# Minibinder substitutions against a nuclear transport factor 2 family protein

The target is a nuclear transport factor 2 family protein from Micromonospora.

Target sequence: MTTENKSIVKRALAGLVETGDVDTLASFLSDDFVHHRPDSTSTRAEWLAAVRAALGPTAGMQVDILHLLADGDHVVVHSRRRLPDGGSEIVVVDVLRIADGSIAEAWEIIEPVAHAAANVTWWESAPR

Starting binder: MSELEKLEERAKKLTKEQQKELAGKLANLRRLKNDESGGLPDEDRIEIYEEAFKFAEKRVDEFEKENQ

Predicted complex (target, then binder):
């Protein structure tokens, strides 16, 4: 089960980094897939629409997978993603819940590298 | 010549626009093959590489057909 769950996520990651094809990504998601950001929750249709909208702006994105960990029905992916030509860089943690051979739920944390130093002191007031 | 090198050589014959689309994907494959990230056990890294190679090869096939 844990080995199978890692394999499902590995195939989804390979598909994501190499196709940019939303239909391929959608094939790994359950019909009732839900995506969580710290400030919002998206349905499958809403999230896939957002991914499609991002394909142009993220064209040529480089992805480094730093850690891939599984425990029970959950898989954690720790990655670094960079836009080409010295573009924006983020560190991402995705927590994925697997059900019935599909990704059923995701929690995604994104930290832009450009803001990372300021984020260390998160208890201070944001500068204006 | 490795399979990735063969794919890279095929990609060089494509249009500049097509090469730009593939550049990140090919760089990702090269980093996986070379273990440049260092964070994954070899088994996981190789499995991701093999699956990602299939997608990249399919994309190059599609571009070659488009250019016929």
């Amino acid at each position: 089960m844990t080995t199978e769950n890692k394999s499902i996520v590995k195939r989804a990651l390979a598909g994501l980094v190499e196709t940019g094809d939303v239909d391929t990504l959608a094939s790994f998601l359950s019909d009732d897939f839900v995506h969580h950001r710290p400030d919002s929750t998206s349905t499958r249709a809403e999230w896939l629409a957002a991914v499609r909208a991002a394909l142009g702006p993220t064209a040529g994105m480089q992805v480094d997978i730093l850690h891939l960990l599984a425990d029970g029905d959950h898989v954690v992916v720790h990655s670094r993603r960079r836009l080409p030509d010295g573009g924006s860089e983020i560190v991402v943690v995705d927590v994925l819940r697997i059900a019935d051979g599909s990704i059923a739920e995701a929690w995604e944390i994104i930290e832009p590298v450009a803001h990372a130093a300021a984020n260390v002191t998160w208890w201070e007031s944001a500068p204006r | 010549m490795s399979e990735l090198e063969k794919l890279e050589e095929r990609a060089k014959k494509l249009t500049k626009e097509q090469q730009k689309e593939l550049a990140g994907k090919l760089a990702n494959l090269r980093r996986l093959k070379n273990d440049e990230s260092g964070g994954l056990p070899d088994e996981d890294r190789i499995e991701i590489y093999e699956e990602a190679f299939k997608f990249a090869e399919k994309r190059v096939d599609e571009f070659e057909k488009e250019n016929q």

Every structure and binding outcome here is computed rather than measured.

## L40→M

Binder loop residue L40 rests against target strand residues I65, H67 and L68. As for L40→M, the binder ends up with about the same predicted affinity. Methionine keeps only I65, though its similar size and hydrophobicity may compensate. The starting design remains the incumbent.

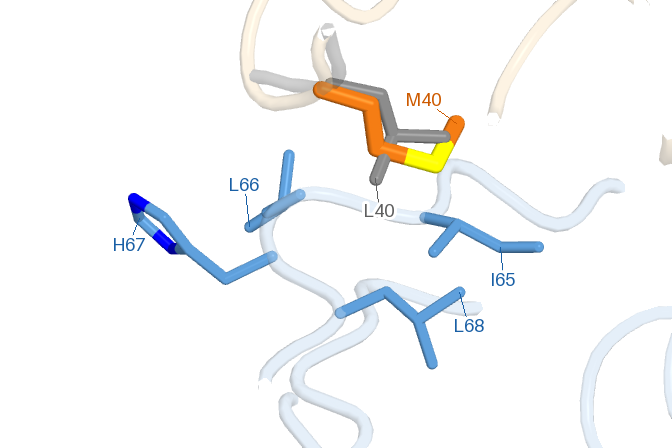
L40→M beside target I65–L68, with the old side chain gray, the new one orange and target residues blue. Only one of the repeated predictions is pictured each time, with dashes for its possible hydrogen bonds; the text follows the consensus of the predictions, so the two can differ.

## G39→I + L40→T

In the same loop, G39 grazes target L66 and H67, while L40 covers I65, H67 and L68. With both substitutions in place, predicted binding is weaker than the incumbent's. The mutant has no reliable docked position. Lost glycine flexibility or a smaller, more polar residue 40 could be responsible.

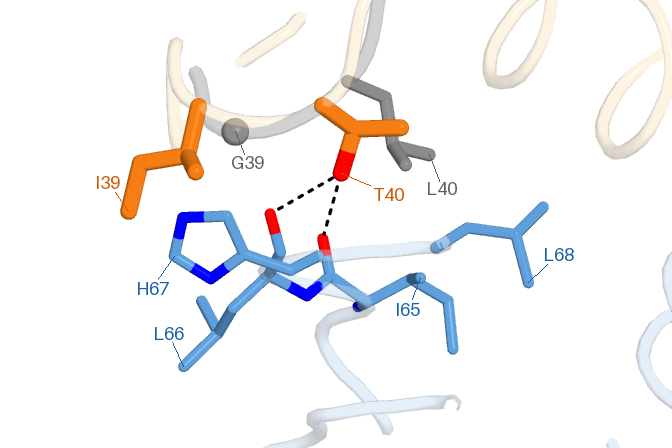
G39→I + L40→T near target I65–L68.

## F55→L

F55, on binder helix 3, touches target A14, G15, E18, T19 and T24. As long as F55→L is included, the binder is expected to outbind the incumbent. Leucine gives up G15 and T19 but reaches D21. Elsewhere, binder K25 hydrogen-bonds to the target's T19 backbone and binder L32 meets target V17. The smaller side chain may let the helices settle together. This mutant becomes the incumbent.

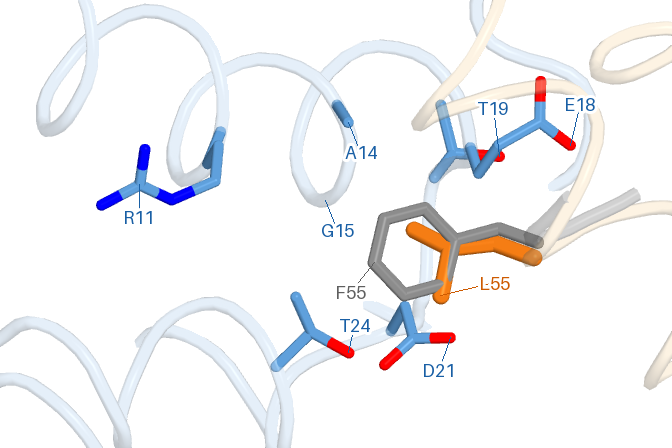
F55→L among target A14, E18, D21 and T24.

## S37→E + L40→M + E51→Y

Binder S37 hydrogen-bonds to the target's I65 backbone, L40 contacts target I65, H67 and L68, and E51 leans on target R11. As a result of these substitutions, predicted affinity decreases. M40 loses H67, and Y51 keeps R11. E37 trades the hydrogen bond for contact with target L66 and D64, where like charges are a plausible but unisolated cause.

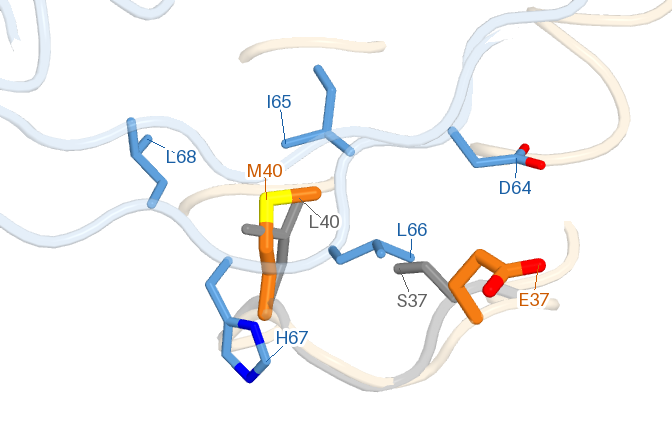
S37→E + L40→M along target D64–L68.

## K16→E

K16, on binder helix 2, has no lasting target contact. With the charge reversed, the binder ends up binding about as well as before in the prediction. Glutamate also stays clear of the target, which probably explains the indifference. The incumbent stands.

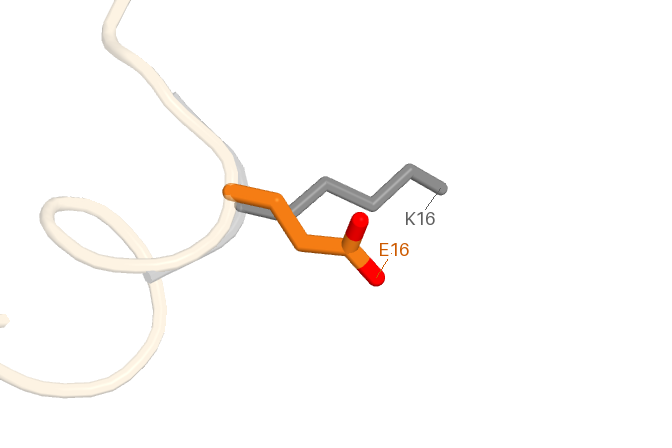
K16→E, with no target residue near enough to draw.

## I48→L

I48, on binder helix 3, sits against target K10 and I65. With I48→L in place, modelled binding is far weaker than the incumbent's. Leucine keeps both partners, so its own contacts do not explain the drop. Binder L32 loses target V17 and binder L55 loses target D21, hinting that different branching shifts the helices.

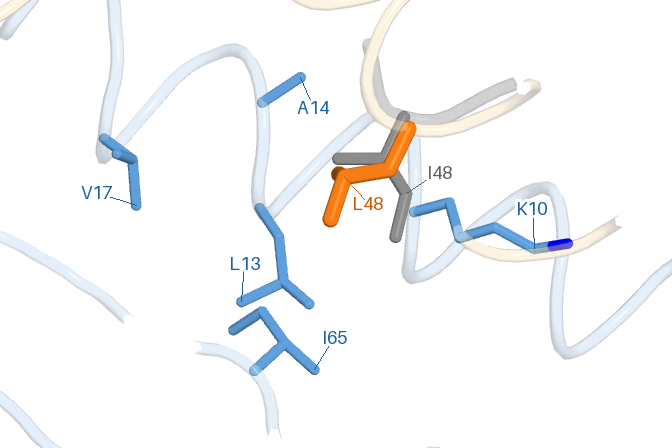
I48→L between target K10 and I65.

## L40→Y

Binder L40 lies across target I65, H67 and L68. With tyrosine there, the binder is predicted to underperform the incumbent badly. Y40 exchanges H67 for L66. Methionine also lost H67 and was tolerated, so the rigid ring or its hydroxyl is the likelier problem.

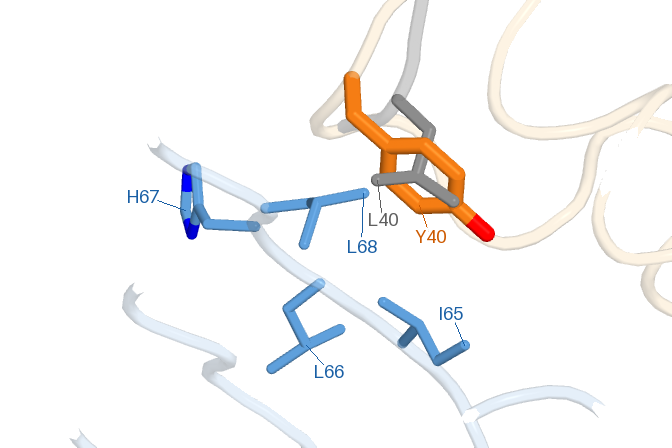
L40→Y against target I65–L68.

## N28→H + L29→V + L32→I

On binder helix 2, N28 hydrogen-bonds to the backbones of target V17, M61 and V63 and touches Q62. L29 brushes target E18, and L32 meets V17. As a result of the substitutions, computed affinity falls sharply. No dependable complex emerges. Histidine may not reproduce the amide's hydrogen bonds, and the β-branched replacements may strain the helix.

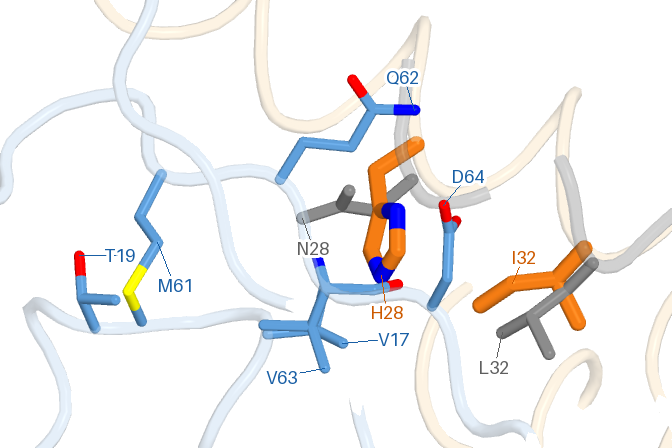
N28→H + L32→I near target V17 and M61–D64.

## N28→L + S37→G + A52→L

Binder N28 bonds to the backbones of target V17, M61 and V63, and S37 to that of I65. A52 nestles against target A14, V17 and E18. As for this mutant, predicted binding ends up far worse. Its placement is uncertain. L28 and G37 lack side-chain hydrogen bonding, and L52 may crowd the target helix, but their effects cannot be separated.

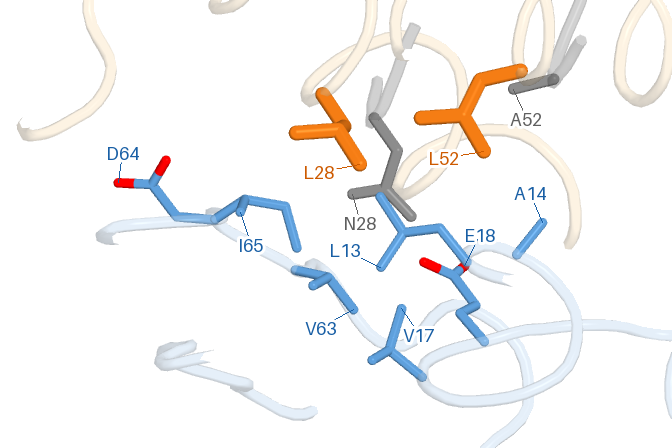
N28→L + A52→L near target A14, V17, E18 and V63.

## S37→A + E47→Y

Binder S37 bonds to the target's I65 backbone, while E47 hydrogen-bonds to target S7 and forms a salt bridge with K10. With this pair in place, predicted binding is stronger than the incumbent's. A37 touches target D64, and Y47 lies along K10 and R11, hydrogen-bonding to the latter. These contacts may outweigh the lost polar ones and binder L55's separation from target D21 and T24. Neither substitution earns sole credit, and both enter the new incumbent.

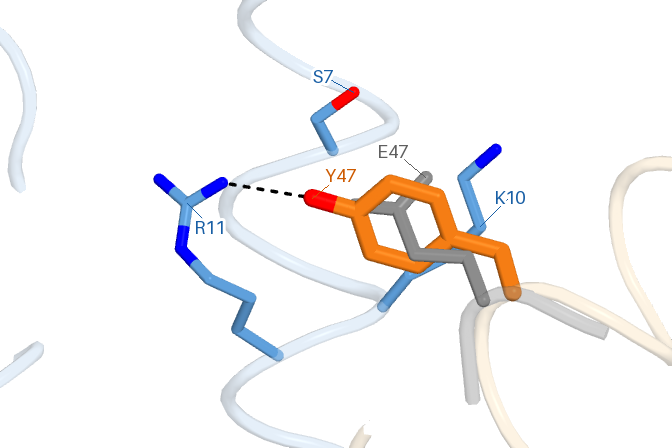
E47→Y beside target S7, K10 and R11.

## D44→M + I48→L

On binder helix 3, D44 forms salt bridges with target K6 and K10 and touches L68, while I48 contacts K10. Carrying both substitutions, the binder is expected to fall far behind the incumbent. It cannot be placed with confidence. Methionine removes the charge pairing, but I48→L was already damaging alone.

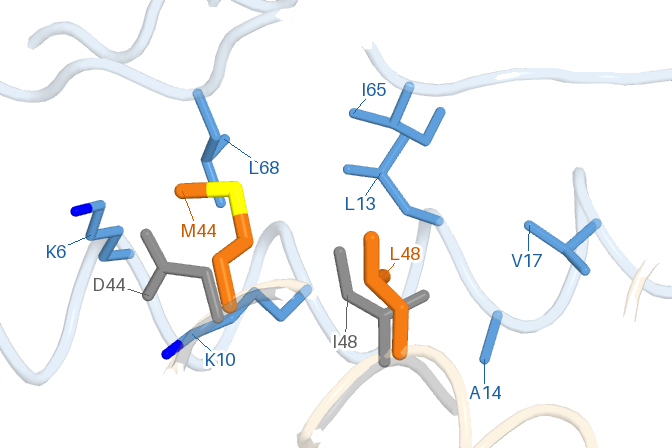
D44→M + I48→L, overlaid on the earlier design's pose, near target K6, K10 and L68.

## K25→H + R31→L + D44→R

Binder K25 hydrogen-bonds to the backbones of target E18 and T19. R31 touches target Q62, bonds to the V63 backbone and pairs with D64, while D44 pairs with target K6 and K10. As a result of these substitutions, predicted affinity drops steeply. No convincing arrangement is found. Lost polar anchors and an arginine facing lysines could each contribute.

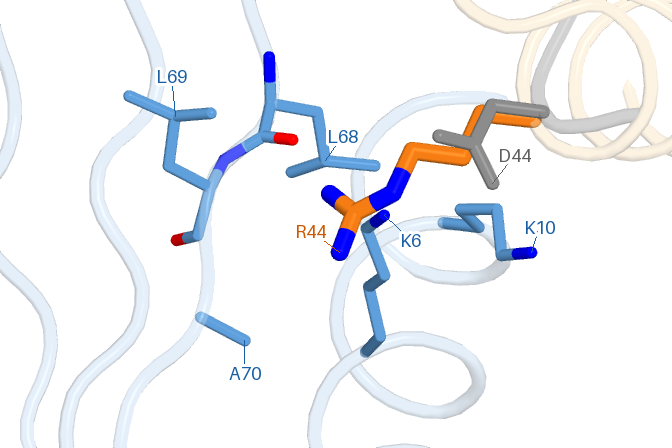
D44→R, overlaid on the earlier design's pose, near target K6 and K10.

## A37→E

Binder A37 sits against target D64. As for A37→E, the binder ends up binding worse in the model. Glutamate adds contact with target L66 but brings its negative charge close to D64. The same pairing appeared with S37→E, and seeing it in isolation supports repulsion as the cause.

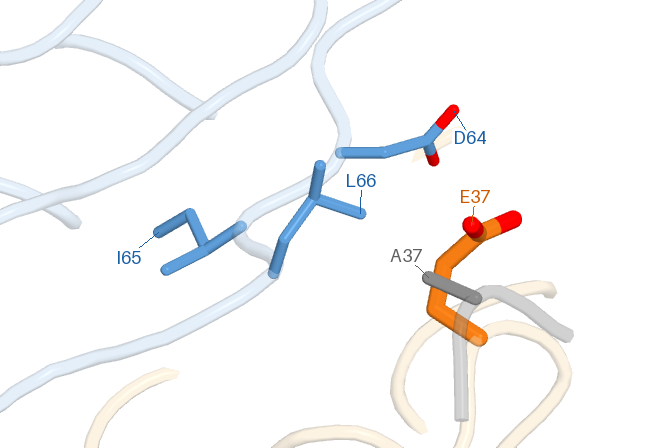
A37→E beside target D64, I65 and L66.

## Y47→D + E51→Y + A56→I

On binder helix 3, Y47 contacts target K10 and R11, E51 touches R11, and A56 only skims E18. With these substitutions in place, computed binding is stronger than the incumbent's. D47 restores a salt bridge to K10, Y51 spans K10 and R11, and I56 leans on E18. Binder K25 also gains a salt bridge to target E18. Charge pairing and fuller coverage probably combine, though individual shares are unknown. This mutant becomes the incumbent.

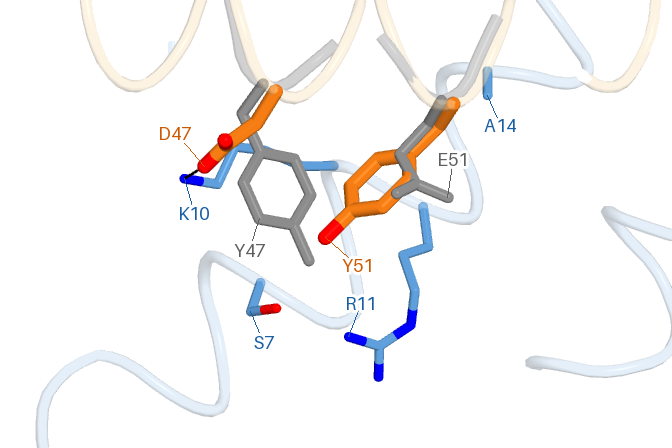
Y47→D + E51→Y facing target K10 and R11.

## R31→Q + G39→Y

Binder R31 contacts target Q62, bonds to the V63 backbone and forms a salt bridge with D64. G39 grazes target L66 and H67. As long as this pair is included, the binder is predicted to underperform the incumbent. Q31 hydrogen-bonds to V63 and D64, and Y39 lies against L66 and H67. The lost salt bridge or a stiffer loop may outweigh that added contact.

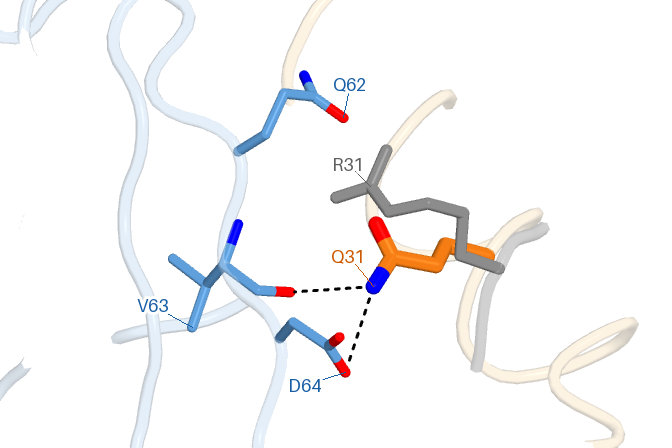
R31→Q beside target Q62, V63 and D64.

## A52→P

Binder A52 fits against target A14 and V17. As a result of A52→P, expected affinity decreases greatly. The mutant finds no trustworthy binding position. Proline lacks a backbone NH and probably distorts helix 3 where it meets the target.

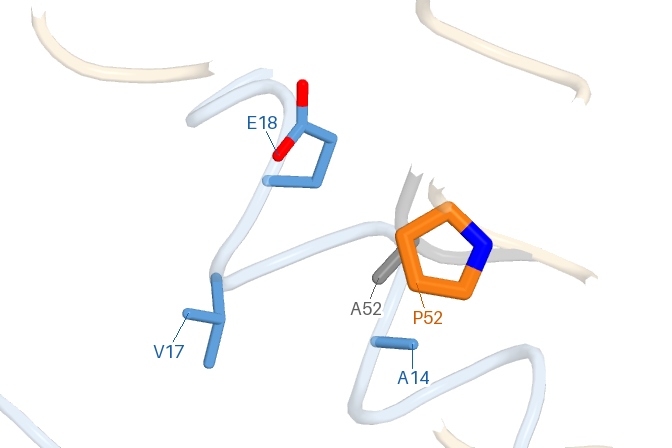
A52→P opposite target A14, V17 and E18.

## Final design

The best design carries S37→A + E47→D + E51→Y + F55→L + A56→I. It is predicted to bind far better than the starting binder, with a confidently modelled interface.

Final sequence: MSELEKLEERAKKLTKEQQKELAGKLANLRRLKNDEAGGLPDEDRIDIYEYAFKLIEKRVDEFEKENQ

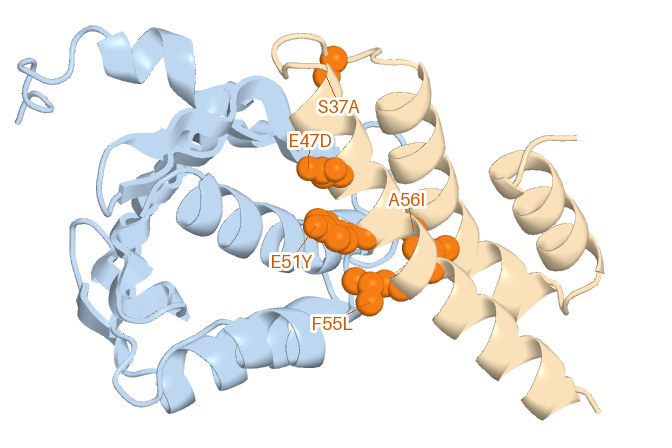
The final complex, with the target pale blue, the binder pale orange and substituted side chains as orange spheres.

## What the target wants

The predictions favor polar anchors on binder helix 2: K25 at target E18 and T19, N28 at the V17, M61 and V63 backbones, and R31 at D64. On helix 3, they favor acidic D44 facing target K6 and K10, with D47 and Y51 together covering K10 and R11, although tyrosine also serves at 47. These preferences come from combined substitutions.

Shape matters at the binder's hydrophobic positions. The models prefer isoleucine to leucine at 48 and leucine to phenylalanine at 55, with alanine at 52 and isoleucine at 56 completing the contact with the target helix. In the loop, they favor a small neutral residue at 37, glycine at 39, and leucine or methionine at 40.

The predictions argue against glutamate at 37, tyrosine at 40, proline at 52, and combinations that remove the polar anchors.